Designing a minibinder for an Empedobacter hydrolase

The target is an alpha/beta hydrolase family protein, or possibly one domain of it, from an unclassified Empedobacter. The site takes in the extended start of its chain, neighboring loops and helices, and the helix near its end.

Target sequence: SILTQAEFYTYTVFGTVSQILKKQLNLLPEQLKTESYAIIDSLKNGNTVNNINPNLSSLFRKSVQPYLISWIKYNPVNEINKLTIPFLVIQGDMDIQVDTENAKNLSPKSAVIIKGMNHVLKNVTSKDDLSSYNNPELPINIELVEVISNFILKN

Starting binder, 86 residues: GKKPNPLPPSFGLKVVRDDDGNVTFTLSFIDPDSGEVVTLTVKKKVKKKKLKEVLLKIISKFEVFLLEVLKNDDGSVSISVSFTDN

Backbone model:
């Protein structure tokens, strides 16, 4: 059998997470930046950090540390490069959780960016509109369905 | 209140079609507490002309899982593993 797959990637790649964190950390006062790098070093070793400066809670609160530990070790670019079957990376440009640069890093020549689609695959006109996250009655982005189906049928 | 953007959960949708017309849908996300991948896999024989309709239904089910994850957190990432009983 020949298998064809389409993947919608909302992954935060290790290299991409590092780039995004670096940019955000560069906006911090030097003392907070230093604390952040110390936290990152602990997470790279698989160790959680209990005493998080409240000003860093949004980045390093205890509930997200296992997630960061997992993603720091994981290199999705390397994993996608191991694929020997057709694949497609798709991402919405209204995704406040994953920047479109992540999709372009995974698939520089063929990533599909869907305009108006957010992280939960809904149509929004502003990144500030989070009302769709709690509303299952809103339909998912139809272009997503078209792109996935066309890719599957073409391959 | 206004919060800094949390680090997003990672999730993926994998759609695989074999020569017999069977389509396997794998929806996955990373549990932020454990770092483990949680998956839901659905396999269905799908005629080409029905593919879009079936995709819409399957992806909409994933929306329900994702909304439960986001709903359990005040705007930050929190994932609770839940399984459909359907």
């Amino acid at each position: 059998s020949i298998l064809t797959q389409a993947e919608f990637y909302t992954y935060t790649v290790f290299g991409t997470v590092s780039q995004i964190l670096k940019k955000q950390l560069n906006l911090l006062p030097e003392q907070l930046k230093t604390e952040s790098y110390a936290i990152i070093d602990s997470l790279k070793n698989g160790n959680t950090v209990n005493n998080i400066n409240p000003n860093l809670s949004s980045l390093f609160r205890k509930s997200v540390q296992p997630y960061l530990i997992s993603w720091i070790k994981y290199n999705p670019v390397n994993e996608i490069n191991k694929l020997t079957i057709p694949f497609l990376v798709i991402q919405g440009d209204m995704d406040i959780q994953v920047d479109t640069e992540n999709a372009k890093n995974l698939s520089p020549k063929s990533a599909v960016i869907i305009k108006g689609m957010n992280h939960v695959l809904k149509n929004v006109t502003s990144k500030d509109d989070l009302s769709s996250y709690n509303n299952p009655e809103l339909p998912i982005n139809i272009e997503l369905v078209e792109v996935i189906s066309n890719f599957i049928l073409k391959n | 209140g206004k919060k800094p953007n949390p680090l997003p959960p990672s999730f993926g949708l994998k759609v695989v079609r074999d020569d017999d017309g069977n389509v396997t849908f794998t929806l996955s996300f990373i549990d932020p507490d454990s770092g483990e991948v949680v998956t839901l896999t659905v396999k269905k024989k799908v005629k080409k002309k029905k593919l879009k309709e079936v995709l819409l239904k399957i992806i909409s089910k994933f929306e329900v899982f994702l909304l439960e994850v986001l709903k359990n957190d005040d705007g930050s990432v929190s994932i609770s593993v839940s399984f459909t009983d359907n």

All structures and outcomes here are computed, and none rests on a binding measurement. Each round mutates the baseline, the best design so far, and is compared with it. The first baseline is the starting binder, which has no reliably predicted position on the target.

1. What follows from G35K/I59V? The pair is predicted to be deleterious. It puts a long, charged side chain in the binder's third strand and removes a methyl group from its helix. Neither design docks convincingly, so contacts cannot explain the difference.

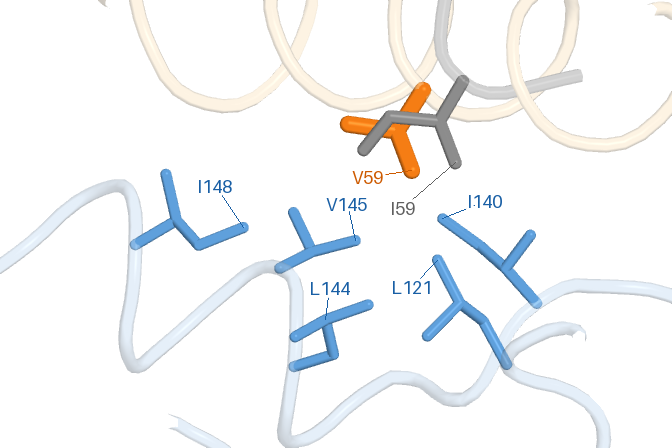
I59V near target Leu121, Ile140, Leu144, Val145 and Ile148, with the old side chain gray, the new one orange and target residues blue. Throughout, dashed lines are the polar contacts of just the one model drawn; the text goes by what most predictions agree on, which may be fewer bonds.

2. How does the binder take K48V/L51P/L67V, all in its helix? It becomes a poorer predicted binder, still without a dependable placement. Proline interrupts helical hydrogen bonding and valine generally prefers strands, so the helix may suffer.

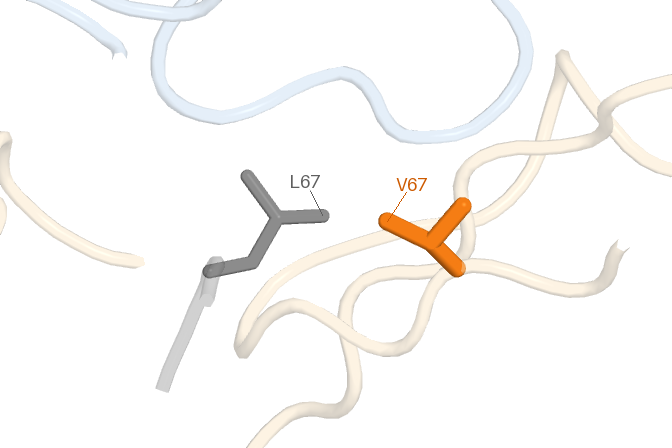
L67V, with the old binder overlaid on the new pose and no target residue close enough to draw.

3. What is the effect of D18A/K48Y? The predicted effect is deleterious. The binder gives up an acid in its first strand and trades a helix lysine for an aromatic ring, but no trustworthy interface emerges to show why this matters.

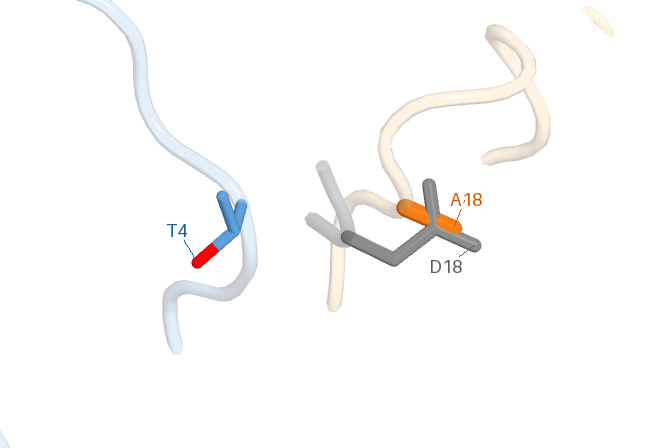
D18A near target Thr4, with the old binder overlaid on the new pose.

4. Where does F11Y/L51D lead? It gives a poorer predicted binder. A loop aromatic gains a hydroxyl, while a helix leucine becomes a charged residue that suits helices less well. Docking stays uncertain, and the two effects cannot be separated.

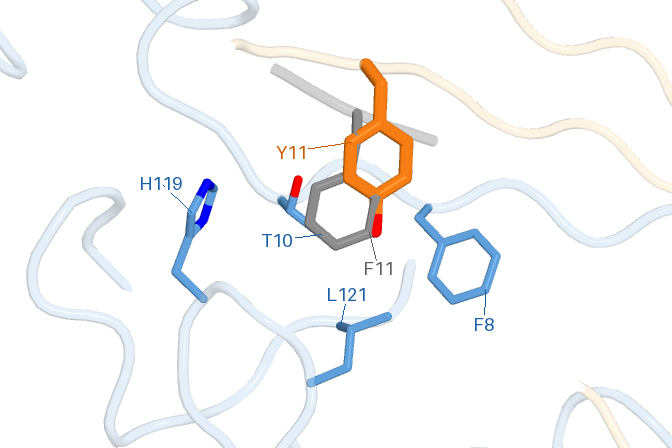
F11Y with target Phe8, Thr10, His119 and Leu121.

5. What does K48L/E63R/L70Y do? These helix mutations are predicted to be deleterious together. They remove one charge, reverse another and add a ring, again with no credible binding arrangement to interpret.

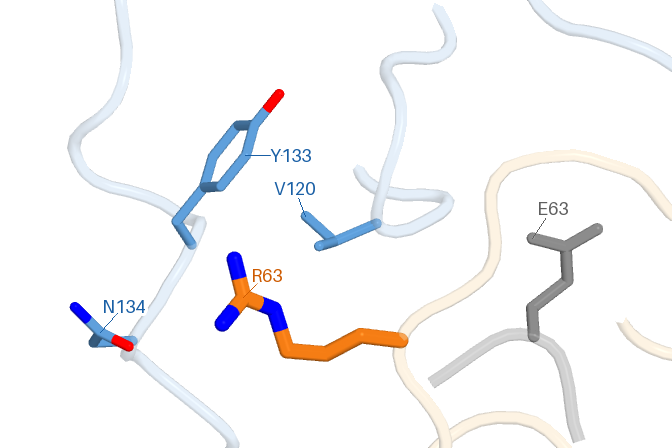
E63R near target Val120, Tyr133 and Asn134, with the old binder overlaid on the new pose.

6. How does I30A/L55E/L70F compare? This variant is a poorer predicted binder and has no settled placement. Shrinking Ile30 in the second strand and charging Leu55 in the helix both remove hydrophobic surface, a possible cost that Phe70 may not repay.

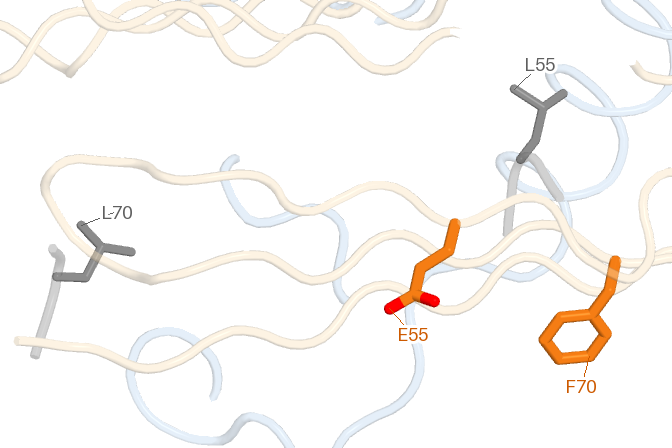
L55E and L70F, with the old binder overlaid on the new pose and no target residue near enough to draw.

7. What comes of P9F/F11K/K14I? The set is predicted to be roughly neutral. It reshuffles rings and charges in the binder's early loop and first strand without yielding a reliable complex. The starting design remains the baseline.

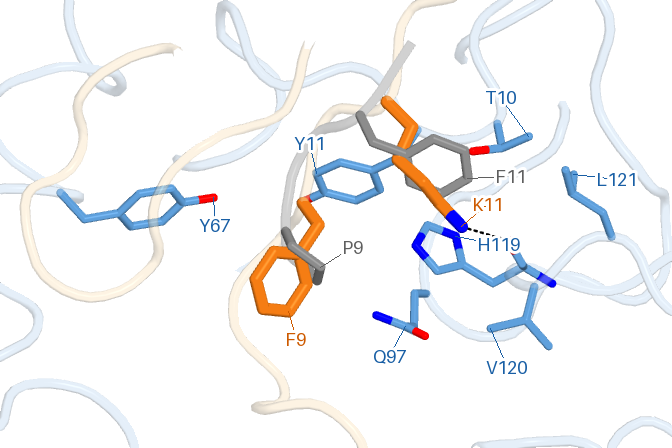
F11K and P9F with target residues including Thr10, Gln97, His119 and Val120.

8. What happens with F11Y/L56I? The result is a far better predicted binder and becomes the baseline. Contacts can now be read. Binder Tyr11 rests against target His119 and hydrogen-bonds to its backbone, while Ile56 in the binder's helix meets the hydrophobic target residues Ile142 and Val145. Two separate anchors plausibly settle the binder in place. F11Y also appears in round 4, so its partner mutation seems to matter, and neither change earns the credit alone.

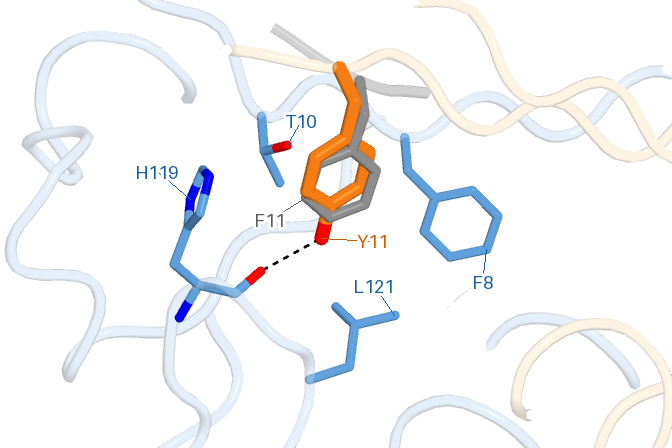
F11Y beside target Phe8, Thr10, His119 and Leu121.

9. How does V15F/S60P fare? It is predicted to be strongly deleterious, and the docking becomes unreliable again. In the baseline, Val15 of the first strand nestles against target Phe8, Ile148 and Ile152, and helix residue Ser60 only grazes target Ile140. Phenylalanine may overfill the valine's space, proline may distort the helix, or both.

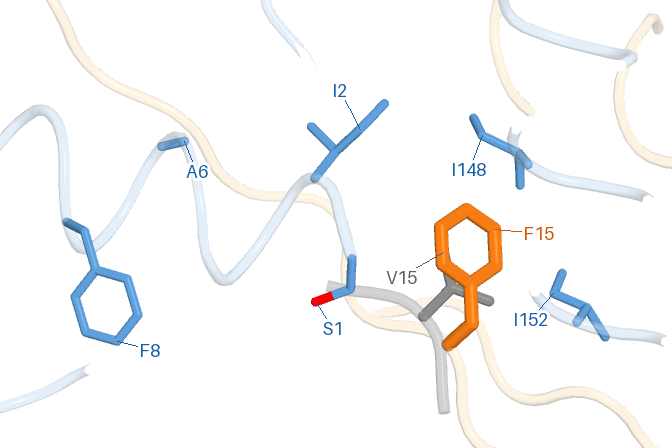
V15F with target residues including Ala6, Phe8, Ile148 and Ile152.

10. What does S10N/G12D/I56Y bring? The trio is predicted to be beneficial and is carried forward. Binder Tyr56 keeps target Ile142 and Val145 and reaches Ile140 too. In the first strand, Asp12 lies against target Tyr9, where glycine only brushed Thr10. Loop residue Asn10 loses serine's contact and backbone hydrogen bond with target Thr12, and just skims target Tyr67. Broader coverage at 12 and 56 may outweigh that loss.

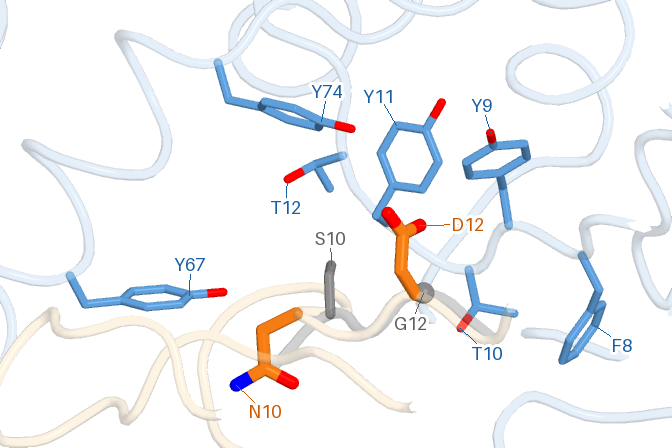
S10N and G12D with target residues including Tyr9, Thr10, Thr12 and Tyr67.

11. Does V16T/D31N/Y56F change the picture? The combination is predicted to be about neutral and is not kept. In the binder's strands, Thr16 touches target Gln5 as the similarly shaped valine did, and Asn31 drops a faint contact with target Tyr67. Phe56 retains Ile140, Ile142 and Val145 and adds Pro139, suggesting that the ring matters more here than the hydroxyl.

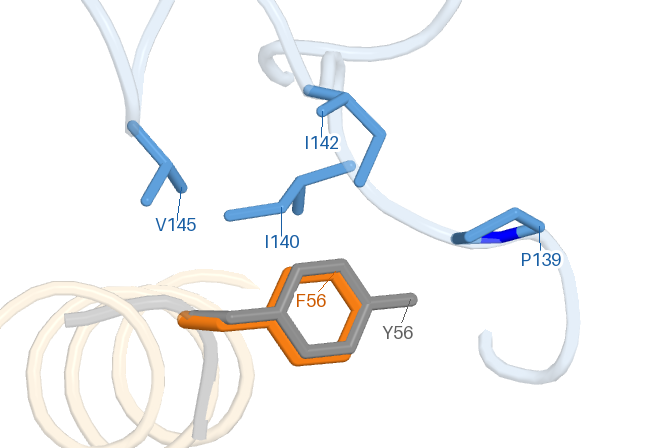
Y56F with target Pro139, Ile140, Ile142 and Val145.

12. What about K3P/L13M? The predicted effect is essentially neutral, so the baseline stands. Binder loop position 3 makes no lasting target contact either way. In the first strand, Leu13 grazes target Phe8, and the flexible methionine also reaches Tyr9, Thr10 and Leu121, but all these touches are light and apparently add little.

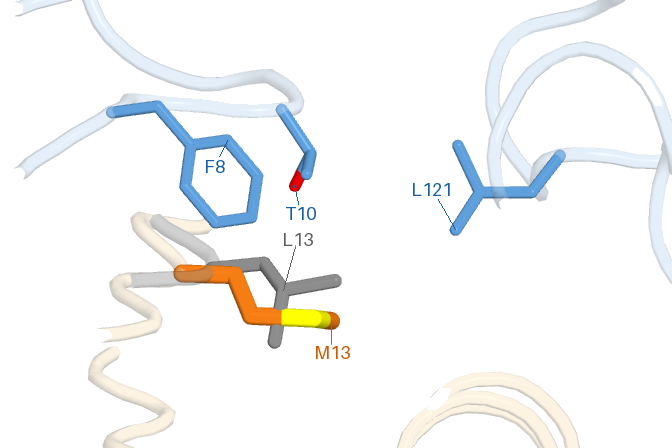
L13M with target Phe8, Thr10 and Leu121.

13. What results from P8K/R17I? The design is a much poorer predicted binder, and it shifts on the target. Loop residue Pro8 only brushed target Gln97, whereas Lys8 hydrogen-bonds to it through the binder backbone and lies against both it and Tyr133. Strand residue Ile17 keeps arginine's contact with target Ile152. These contacts do not explain the decline, though losing proline's rigidity might.

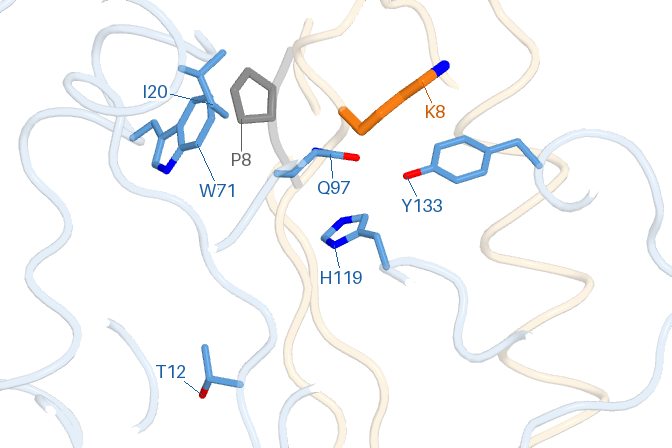
P8K with target residues including Gln97, His119 and Tyr133.

14. How does R17T/E63M/G75D turn out? It is predicted to be beneficial and becomes the baseline. Binder Thr17 keeps target Ile152 and gains hydrogen bonds to the backbone of Thr4, one from its own backbone, as in paired strands. In the helix, Met63 gives up glutamate's salt bridge to target Lys122 and its contact with Ile140, keeping Val120 and adding Leu121. Loop position 75 still makes no steady contact. Elsewhere, binder Leu7 gains target Tyr133 and Asn10 gains Thr12, while Val15 loses Ile148, Ile30 loses Tyr67 and Gly35 loses a hydrogen bond to Ser70. Strand pairing and a nonpolar fit at 63 are plausible, unseparated contributors.

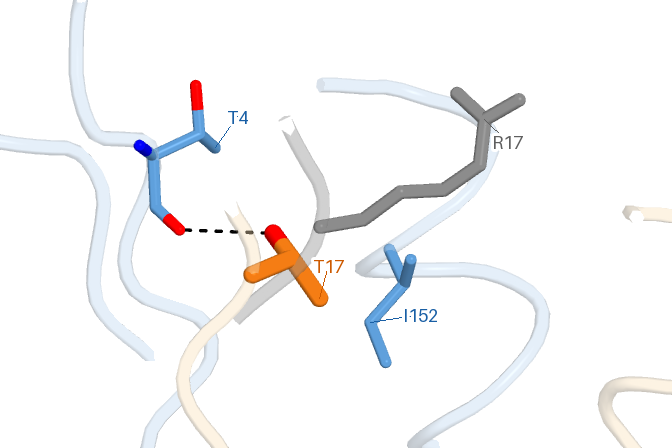
R17T with target Thr4 and Ile152.

15. What is the outcome of Y11T/D19I/I59F? This set is predicted to be highly deleterious and is discarded. Loop residue Thr11 loses all of tyrosine's contacts with target Thr10, Thr12 and His119. In another loop, Ile19 forfeits aspartate's hydrogen bond to target Ser1 and merely grazes Leu3. Helix residue Phe59 leaves target Ile140 for Phe8, Leu144 and Ile148. The binder shifts, with Ile30 regaining Tyr67 and Met63 reaching Ile140, but Pro8 losing Gln97, Val120 and Tyr133. Lost loop anchoring is a likely cause, and the bulk of Phe59 may contribute.

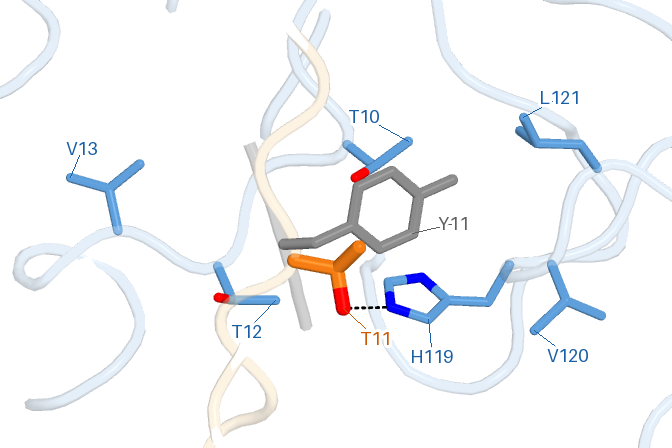
Y11T with target residues including Thr10, Thr12, His119 and Val120.

The best design overall comes from round 14 and carries S10N/F11Y/G12D/R17T/L56Y/E63M/G75D. It is a far better predicted binder than the start, with a confidently modelled interface.

Final binder: GKKPNPLPPNYDLKVVTDDDGNVTFTLSFIDPDSGEVVTLTVKKKVKKKKLKEVLYKIISKFMVFLLEVLKNDDDSVSISVSFTDN

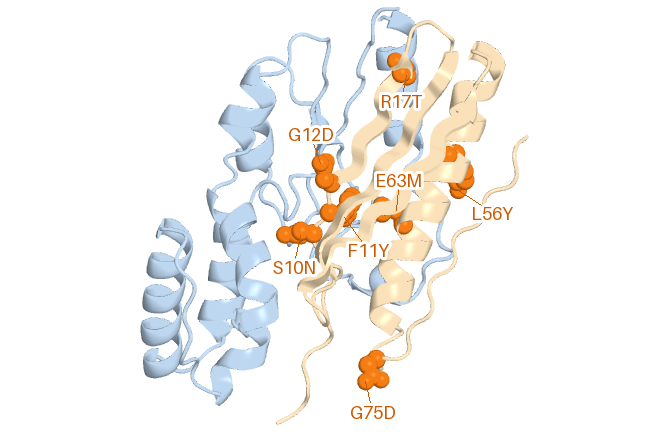
The final complex, with the target pale blue, the binder pale orange and side chains that differ from the start as orange spheres.

What does this target want? Mutations always come in groups here, so preferences at single positions are inferences. The predictions favor a binder loop fitted against target Gln97, His119 and Tyr133, with rigid Pro8, an Asn10 that hydrogen-bonds to Gln97 and His119 in the final model, and Tyr11 gripping Thr12 and His119. They favor a strand paired with target Thr4 and Ala6, using compact, branched side chains at 15 and 17, followed by a polar Asp19 for Ser1.

Along the binder's helix, the predictions favor hydrophobic side chains: Leu51 and Leu55 against the target's last helix, an aromatic ring at 56 over Ile140, Ile142 and Val145, Ile59 against Ile140, and Met63 and Leu67 by Val120. Binder Lys52 adds a salt bridge to target Glu146. They argue against combinations that put proline in this helix, place acids at 51 or 55, enlarge 15 or 59, or give up Pro8 or Tyr11.